# Designing a nanobody against tropinone reductase I

A histidine sits at the heart of this site on tropinone reductase I from Pentapetalae, offering a binder both a flat ring to lean on and nitrogens for hydrogen bonding. Leucines follow it along the same helix, and β-strands run alongside. The structures and outcomes described here come from a computational model, so they are plausible predictions that no experiment has checked.

Target sequence: MAEAKINLGDRWSLKGLTALVTGGSRGIGHAIVEELARSGAVVHTCSRSQRDLHERLLEWESKGLKVTGSVCDLISRDEREKLMETVSSAFDGKLNILVSLAPY

Starting nanobody (VHH): EVQLVESGGGLVQPGGSLRLSCAASGVTSSTNVMGWFRQAPGKGREFVATHTRSGNGDRTNYADSVKGRFTISRDNAGNSVYLQMNSLRAEDTAVYYCLFDPPRNGIFAFYKSYWGQGTQVTVSS

Modelled complex:
């Protein structure tokens, strides 16, 4: 489920925090990615569709949001494990927020 | 520093064809994403196509609006990307921008990507 930290200097800001949202290319995941990024977090998300992922990443770039992504089929345990390794490496082991949404 | 130079835009009649080219300089890796985005007057930037080059081979992706009409390709050296646009329609009129996203171990980071200046495509009778 979603976990967040609030910086006392920016009461409603997630600036400086890192987040992973699984399944962020559609639906609730898409909305969560946008809200976290608008609040200042650097967000990583994933999708099993590279095309959908690229389309969303362009949309977020055009809105000035700092979002990265990788391809991951969340049904696959191996791909989920690789996702966590990739995210850990990209964030230097400092993942502050994890939103794990069930795959459809 | 990566620099991108687009070319090949122009005026063409509906049903016609154009081929866009984008040459990247300053590229030091053979794995990367290159692609095309477009912006029509009064609209936001729209995904068109990407070509991902990786150790496991190449992968292309297309927006639904251009599938079957546009083909993205890459030269053997991997420093240039092309967009063959066939069966052009008035709604394809836009400035087309080239994108380069350097390798990040399977991570796509378009907000850190390099962008060209754009080339105009106008489809009009």
């Amino acid at each position: 489920m979603a976990e967040a930290k609030i910086n006392l200097g920016d009461r409603w800001s997630l600036k400086g925090l890192t987040a992973l949202v699984t399944g962020g290319s559609r639906g609730i995941g898409h909305a969560i990615v946008e809200e976290l990024a608008r609040s200042g977090a650097v967000v990583h998300t994933c999708s099993r569709s590279q095309r959908d992922l690229h389309e969303r990443l362009l949309e977020w770039e055009s809105k000035g949001l700092k979002v990265t992504g990788s391809v991951c089929d969340l049904i696959s345990r191996d791909e989920r494990e690789k996702l966590m390794e990739t995210v850990s490496s990209a964030f230097d082991g400092k993942l502050n927020i994890l939103v794990s949404l069930a795959p459809y | 520093e990566v620099q991108l130079v687009e070319s090949g835009g122009g005026l063409v009649q509906p049903g016609g064809s154009l081929r866009l080219s984008c040459a990247a300089s300053g590229v030091t890796s053979s794995t990367n994403v290159m692609g095309w985005f477009r912006q029509a007057p009064g609209k936001g930037r729209e995904f068109v196509a990407t070509h991902t080059r990786s150790g496991n081979g190449d992968r292309t992706n297309y927006a639904d609006s251009v599938k079957g009409r546009f083909t993205i390709s890459r030269d053997n050296a991997g420093n240039s990307v092309y967009l063959q646009m066939n069966s052009l329609r008035a709604e394809d009129t836009a400035v087309y921008y080239c994108l380069f996203d350097p390798p990040r171990n399977g991570i796509f980071a378009f907000y850190k990507s390099y962008w060209g200046q754009g080339t105009q495509v106008t489809v009009s009778s």

Numbering runs sequentially along each chain, without an antibody scheme. Target residues are always labelled as such, and all others belong to the binder. Each mutant is made from, and compared with, the parent sequence, meaning the best design so far.

The histidine is target H54. At the start, T50 in CDR2 hydrogen-bonds to it, while F108 and F110 in CDR3 rest against it and target L57. I107 and Y111 lie over the strands. The framework also takes part, with F37 against target L58 and a salt bridge from R45 to target E61.

## CDR3 against the target helix

What does F110I do in CDR3? It is predicted to be very harmful. The phenylalanine touches target H54 and L57, whereas isoleucine lies farther along the helix, against target L57, L58 and E61. T50 also loses its hydrogen bond to target H54, and framework F47 leaves target E55. In this setting, the new contacts apparently cannot make up for the old ones.

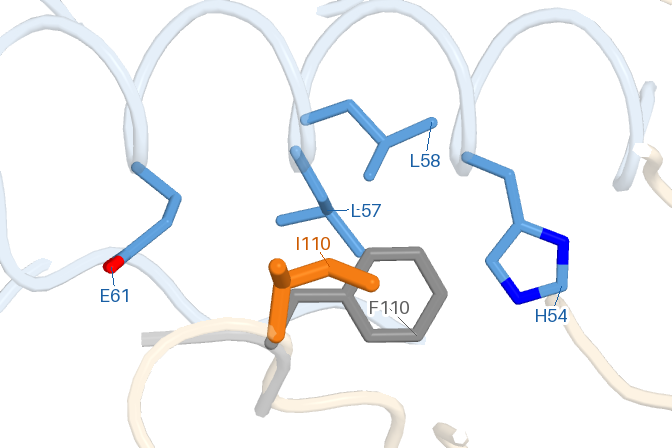
F110I, with the old side chain in gray, the new one in orange, and target H54, L57, L58 and E61 in blue. In every panel, a dashed line is a polar contact in that particular model; only those that persist from model to model count as bonds in the text.

How does G57S+F110I fare? Computed binding goes down. Position 57 in CDR2 has no lasting contact as either glycine or serine. I110 again trades target H54 for target L58 and E61, and the T50 hydrogen bond again disappears, so the cost probably comes from F110I.

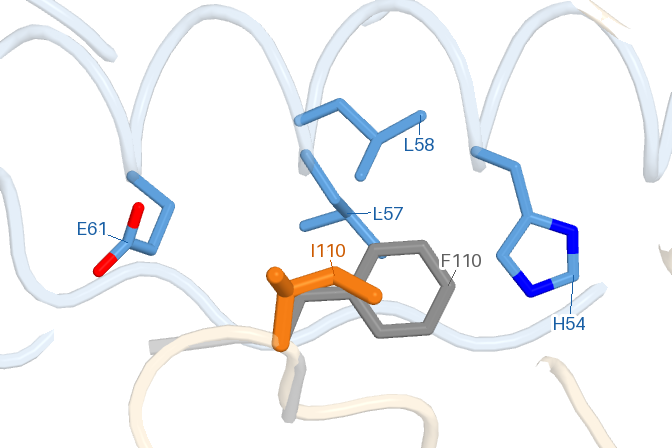
F110I beside target H54, L57, L58 and E61.

What about T52R+F108W+F110Q? This mutant is predicted to bind far worse, and the model cannot place it reliably. In the parent sequence, T52 in CDR2 hydrogen-bonds to target Q50, and F108 nestles among target Q50, L53, H54 and L57. Arginine and tryptophan may be too large, and glutamine too polar, but their effects cannot be separated.

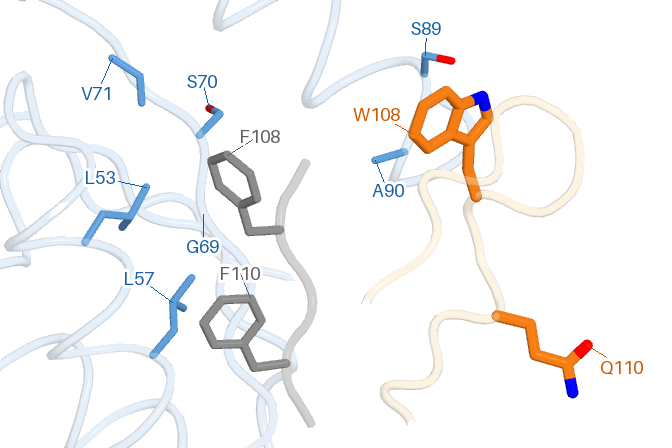
F108W+F110Q laid onto the parent sequence's pose, with target L53, L57, G69, S70 and V71.

What follows from V33A+D101G+F110I? It is predicted to impair binding severely, leaving no dependable pose. V33 in CDR1 only grazes target H54 beforehand, and D101 in CDR3 has no stable contact. F110I is already costly alone in this parent sequence, so the result says little about its companions.

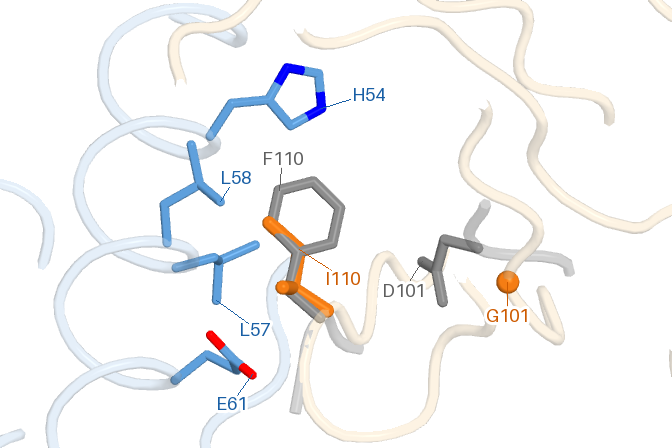
D101G+F110I, shown with target H54, L57, L58 and E61.

How does the site receive T50E+I107P+F110K? Computed binding drops sharply, and the binder's position becomes uncertain. Charged side chains replace neighbours of target H54, while proline replaces an isoleucine that touches target H44, T68 and T86. Burying charge is expensive and proline restricts the backbone, so any of these could contribute.

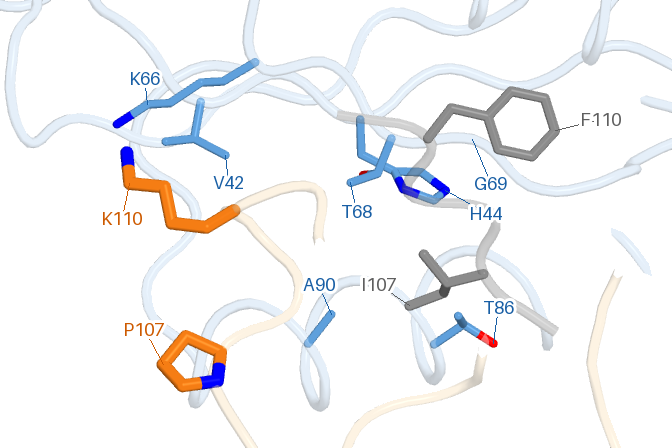
I107P+F110K overlaid on the parent sequence's pose, near target H44, K66, T68 and T86.

## The first half of CDR3 and its surroundings

What happens with D101G+R104Y, both in CDR3? The pair is predicted to be helpful and is carried into the parent sequence. Neither position holds a steady contact before or after. Elsewhere, framework K67 is no longer close to the like-charged target R51, and Y111 loses its contact with target E61. Less repulsion or a change in loop shape may help, but direct contacts do not explain the gain.

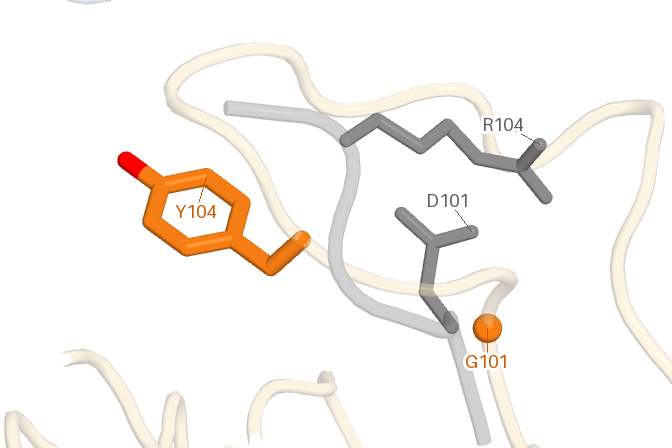
D101G+R104Y, with no target residue near enough to draw.

And P103Y, next door? Computed binding goes up, and Y103 joins the parent sequence. Neither proline nor tyrosine engages the target steadily, but F47 gains contact with target R51 and framework N61 forms a hydrogen bond to target Q50. Releasing proline's backbone constraint may let the binder settle differently.

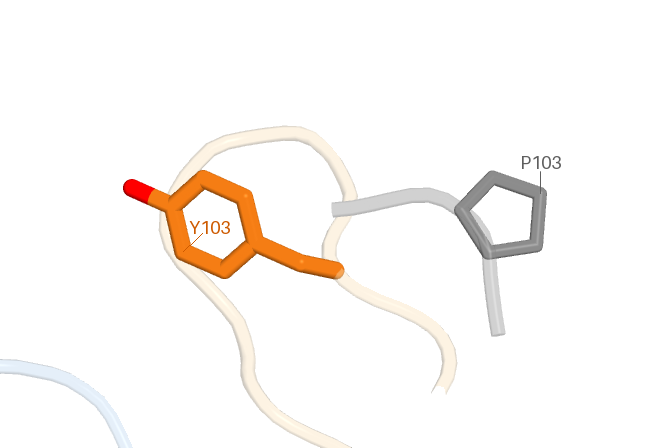
P103Y, with the old binder laid onto the new pose and no target residue within drawing range.

What does F110I do with this altered loop? It is predicted to be tolerated, with binding about unchanged, and is not kept. F110 now touches target H54, L57 and L58, while isoleucine touches target L57, L58 and E61. A109 reaches target T68, but the R45 salt bridge is lost and F108 leaves target Q50 and L53. The cost of F110I evidently depends on the rest of CDR3.

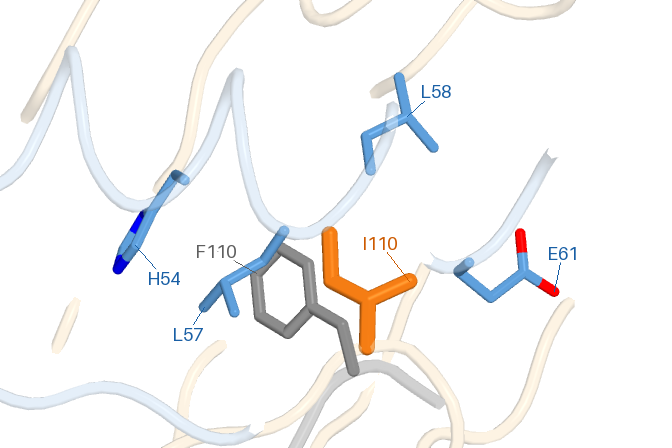
F110I among target H54, L57, L58 and E61.

What comes of T50L+N105L? The combination is predicted to be highly damaging, and no trustworthy pose emerges. Leucine is bulkier than T50 and lacks the hydroxyl that can bond to target H54. N105 in CDR3 merely brushes target T86, which makes position 50 the likelier cause, though neither substitution is tested alone.

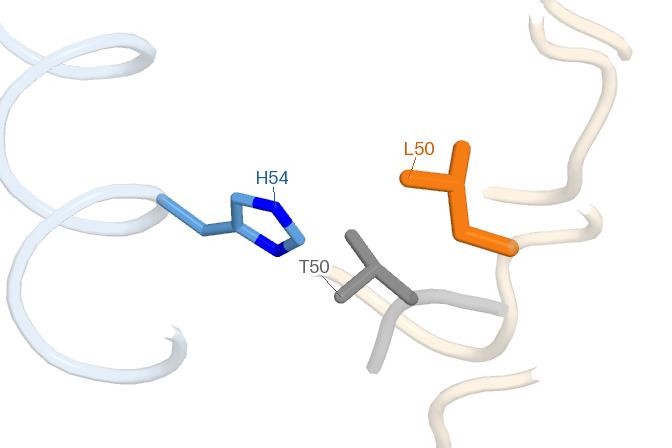
T50L next to target H54.

How does G57S+G101D+N105G compare? It is predicted to bind worse. Positions 57 and 101 remain without stable contacts, position 105 still skims target T86, and Y111 regains target E61. These contacts do not account for the decline. Restoring aspartate or moving glycines around may change the shapes the loops prefer.

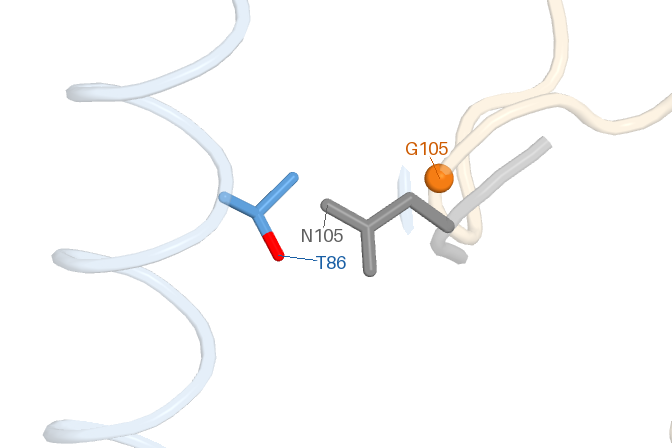
N105G near target T86.

## Where CDR2 and CDR3 meet the helix and strands

What is the effect of R59P+F110Y? Computed binding falls steeply. Tyrosine keeps the phenylalanine's contacts and adds a hydrogen bond to target H54, but proline in CDR2 hardly reaches target Q50, where arginine rested. The R45 salt bridge also breaks, and N61 lets go of target R51. A new hydrogen bond has to be weighed against changes across the whole interface.

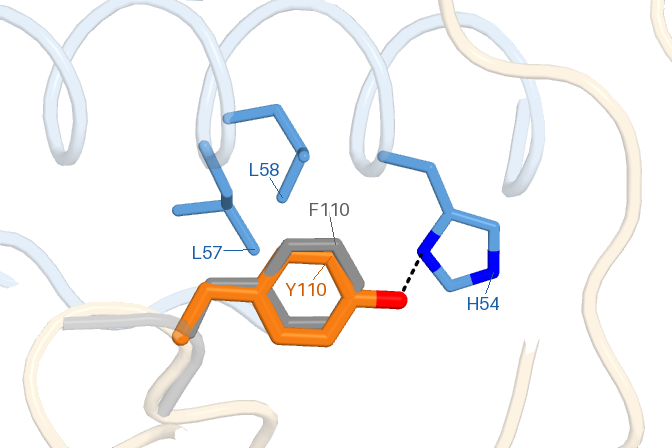
F110Y with target H54, L57 and L58.

Where does N105P+F110L lead? The mutant is predicted to bind much worse. Position 105 stays at the fringe of target T86. Leucine retains target L57 and L58 but gives up target H54, which also loses its bond to T50, and F47 moves off target R51 and E55. The smaller side chain, a stiffer loop or both could be responsible.

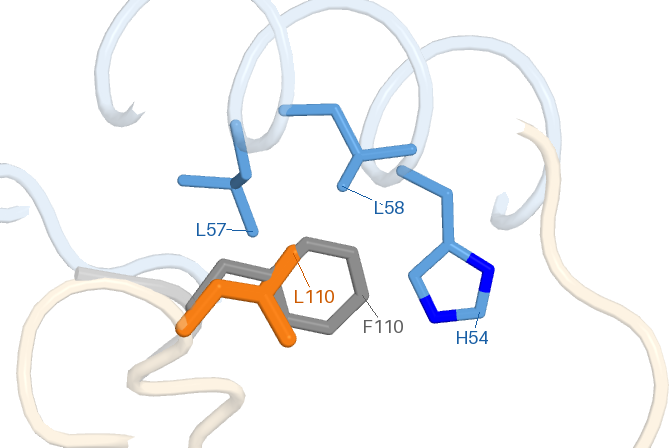
F110L facing target H54, L57 and L58.

What if CDR3 takes I107L+F108L+A109N? This is predicted to be very harmful, and the model finds no convincing placement. In the parent sequence, I107 covers target H44, T68 and T86, and A109 lightly touches target T68. F108 sets its ring against the helix while its backbone bonds to that of target G69. Both leucines remain hydrophobic, so shape may matter here, although the polar asparagine could also be at fault.

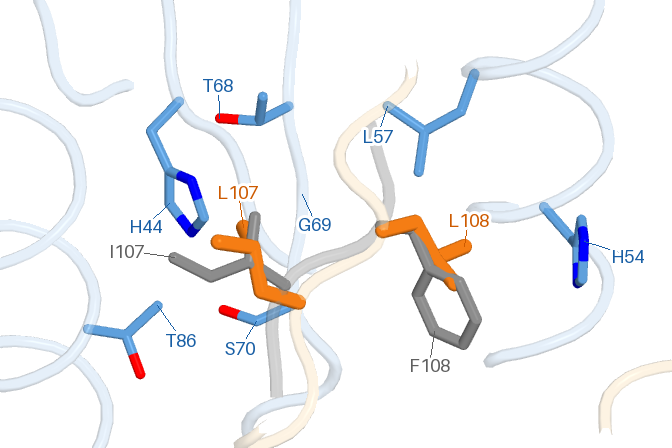
I107L+F108L amid target H44, H54, L57, T68, G69 and T86.

How does F108I+Y111F turn out? It is predicted to impair binding greatly. I108 keeps the backbone bond to target G69 and still meets target H54 and L57, but no longer reaches target Q50 and L53. The T50 hydrogen bond goes too. F111 preserves the tyrosine's contacts with target K66, V67 and T68, which points toward position 108 without proving it.

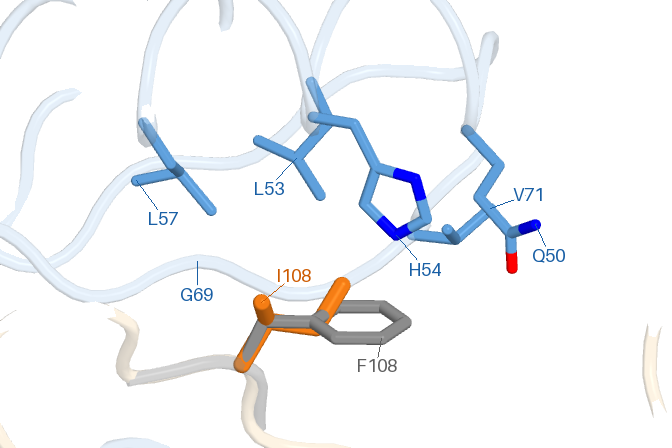
F108I with target Q50, L53, H54, L57 and G69.

What does T52V+I107H bring? A large drop in computed binding. Valine resembles threonine in shape but cannot supply its hydrogen bond to target Q50, and F108 also leaves that residue. H107 keeps the isoleucine's contacts, adds target A90 and hydrogen-bonds to target T68. The losses around target Q50, or the cost of burying a polar ring, may outweigh these additions.

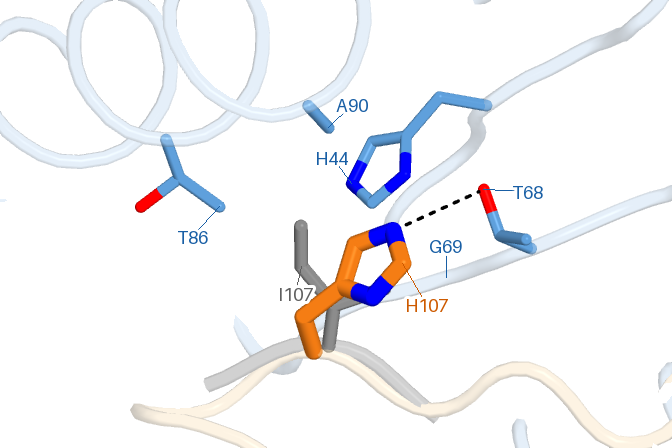
I107H against target H44, T68, T86 and A90.

And V33Y+T52Y+Y104A, spread over all three CDRs? The set is predicted to be strongly damaging. Y52 both touches and hydrogen-bonds to target Q50, while Y33 and A104 have no steady partner. The R45 salt bridge is lost, as are the F47 contacts with target R51 and E55. The added bulk may displace the framework, or removing Y104 may unsettle CDR3.

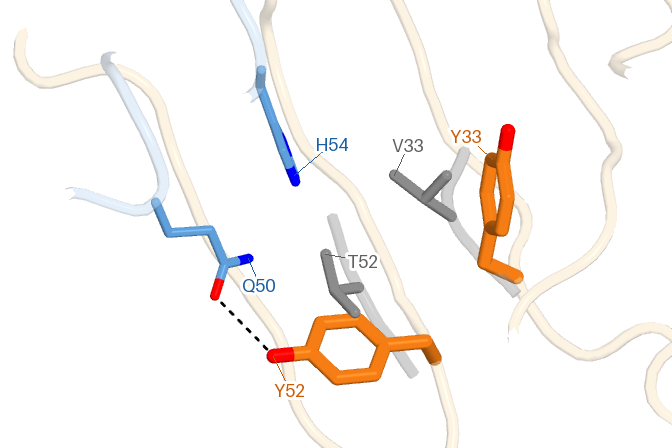
V33Y+T52Y near target Q50 and H54.

## Position 110 and the residues around the helix

What results from L99D+F110Y? Computed binding goes far down, with no reliable pose to inspect. L99 in CDR3 lies just within reach of target L58, so aspartate would put a charge beside a hydrophobic surface. That is a plausible penalty, but the tyrosine may share the blame.

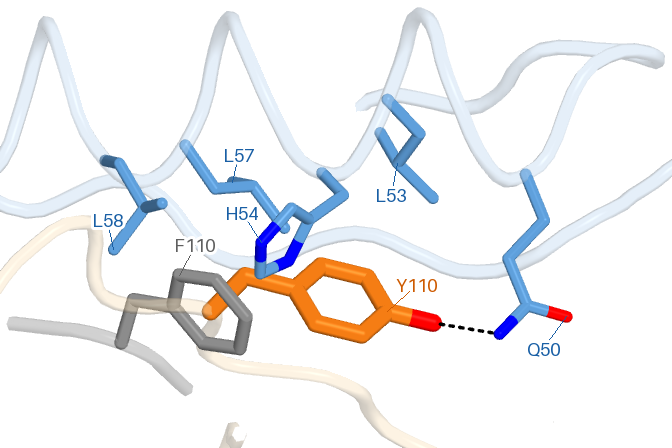
F110Y alongside target Q50, L53, H54, L57 and L58.

How does T50I+F110Y behave? It is predicted to bind far worse. I50 still touches target H54 but cannot hydrogen-bond through its side chain. Y110 bonds to that histidine instead, while losing target L58. The R45 salt bridge and the bond from T52 to target Q50 also vanish, suggesting that the exchange disturbs the wider fit.

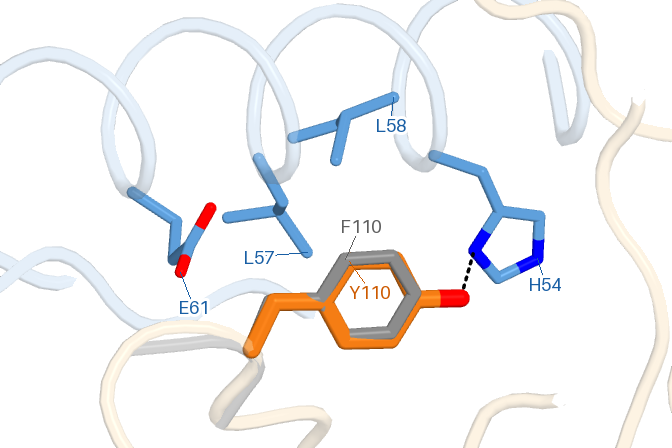
F110Y beside target H54, L57, L58 and E61.

What happens with V33A+D58G+F110I? It is predicted to improve binding and becomes the parent sequence. A33 gives up valine's faint contact with target H54, and position 58 in CDR2 has no steady contact either way. I110 again lies against target L57, L58 and E61, but this time the pose shifts. Although the T50 hydrogen bond is lost, the framework gains contacts: F37 with target H54, R45 with target L58 and F47 with target Q50. The smaller residues at 33 and 58 may permit a pose that suits isoleucine, though neither can be credited alone.

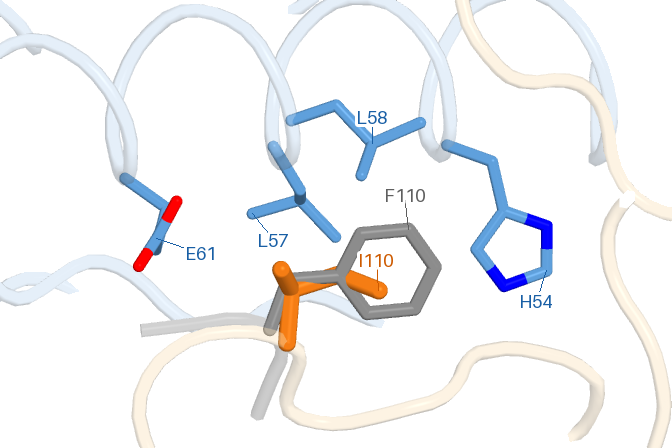
F110I shown with target H54, L57, L58 and E61.

## The whole interface

The best design overall carries V33A+D58G+D101G+P103Y+R104Y+F110I and is predicted to bind far better than the starting nanobody.

Final sequence: EVQLVESGGGLVQPGGSLRLSCAASGVTSSTNAMGWFRQAPGKGREFVATHTRSGNGGRTNYADSVKGRFTISRDNAGNSVYLQMNSLRAEDTAVYYCLFGPYYNGIFAIYKSYWGQGTQVTVSS

Its interface is modelled with confidence, and several CDR3 residues have new roles. Y104 now covers target H44, T68, T86 and A90, much of the patch that I107 held at the start. I107 lies between helix and strand, against target Q50, L53, H54, G69, S70 and V71, roughly where F108 used to be. N105 hydrogen-bonds to target K82 and to the backbone of target V71. The backbones of G106 and F108 bond to target Q50 and H54, respectively.

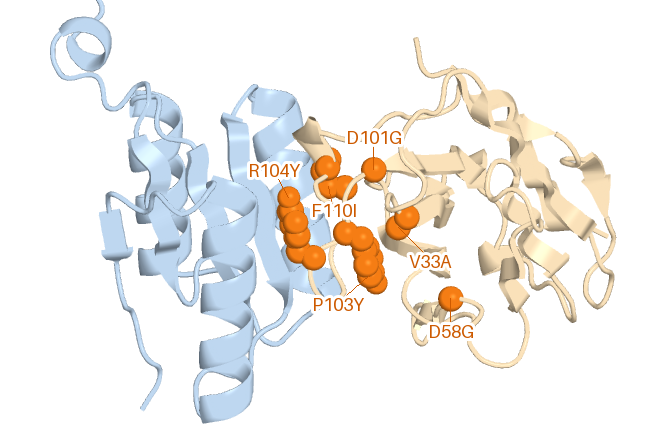
The final complex, with the target in pale blue, the binder in pale orange and the side chains that differ from the start as orange spheres.

## What this target wants from a binder

The predictions favor hydrophobic cover for the helix around target H54, L57 and L58. In the final pose this comes from the framework aromatics F37, F47 and W115, together with I110. They also favor a nonpolar side chain between helix and strand (first F108, later I107) and aromatic rings over the strands (Y104 and Y111). The loop backbone and N105 supply the hydrogen bonds. Small residues at 33, 58 and 101 accompany the gains and, like Y103, probably act indirectly.

The predictions disfavor mutants that put charge beside the helix at 50, 99 or 110, or introduce proline at 59, 105 or 107. Every mutant that replaces T50, T52 or F108, or places tyrosine at 110, also fares badly. All of these warnings come from combined substitutions made before the pose shifts, so they are provisional. Position 110 appears to want a hydrophobic side chain matched to its surroundings: the same isoleucine is predicted to be very harmful in the starting design, harmless once CDR3 has changed, and advantageous when V33A+D58G is added with it.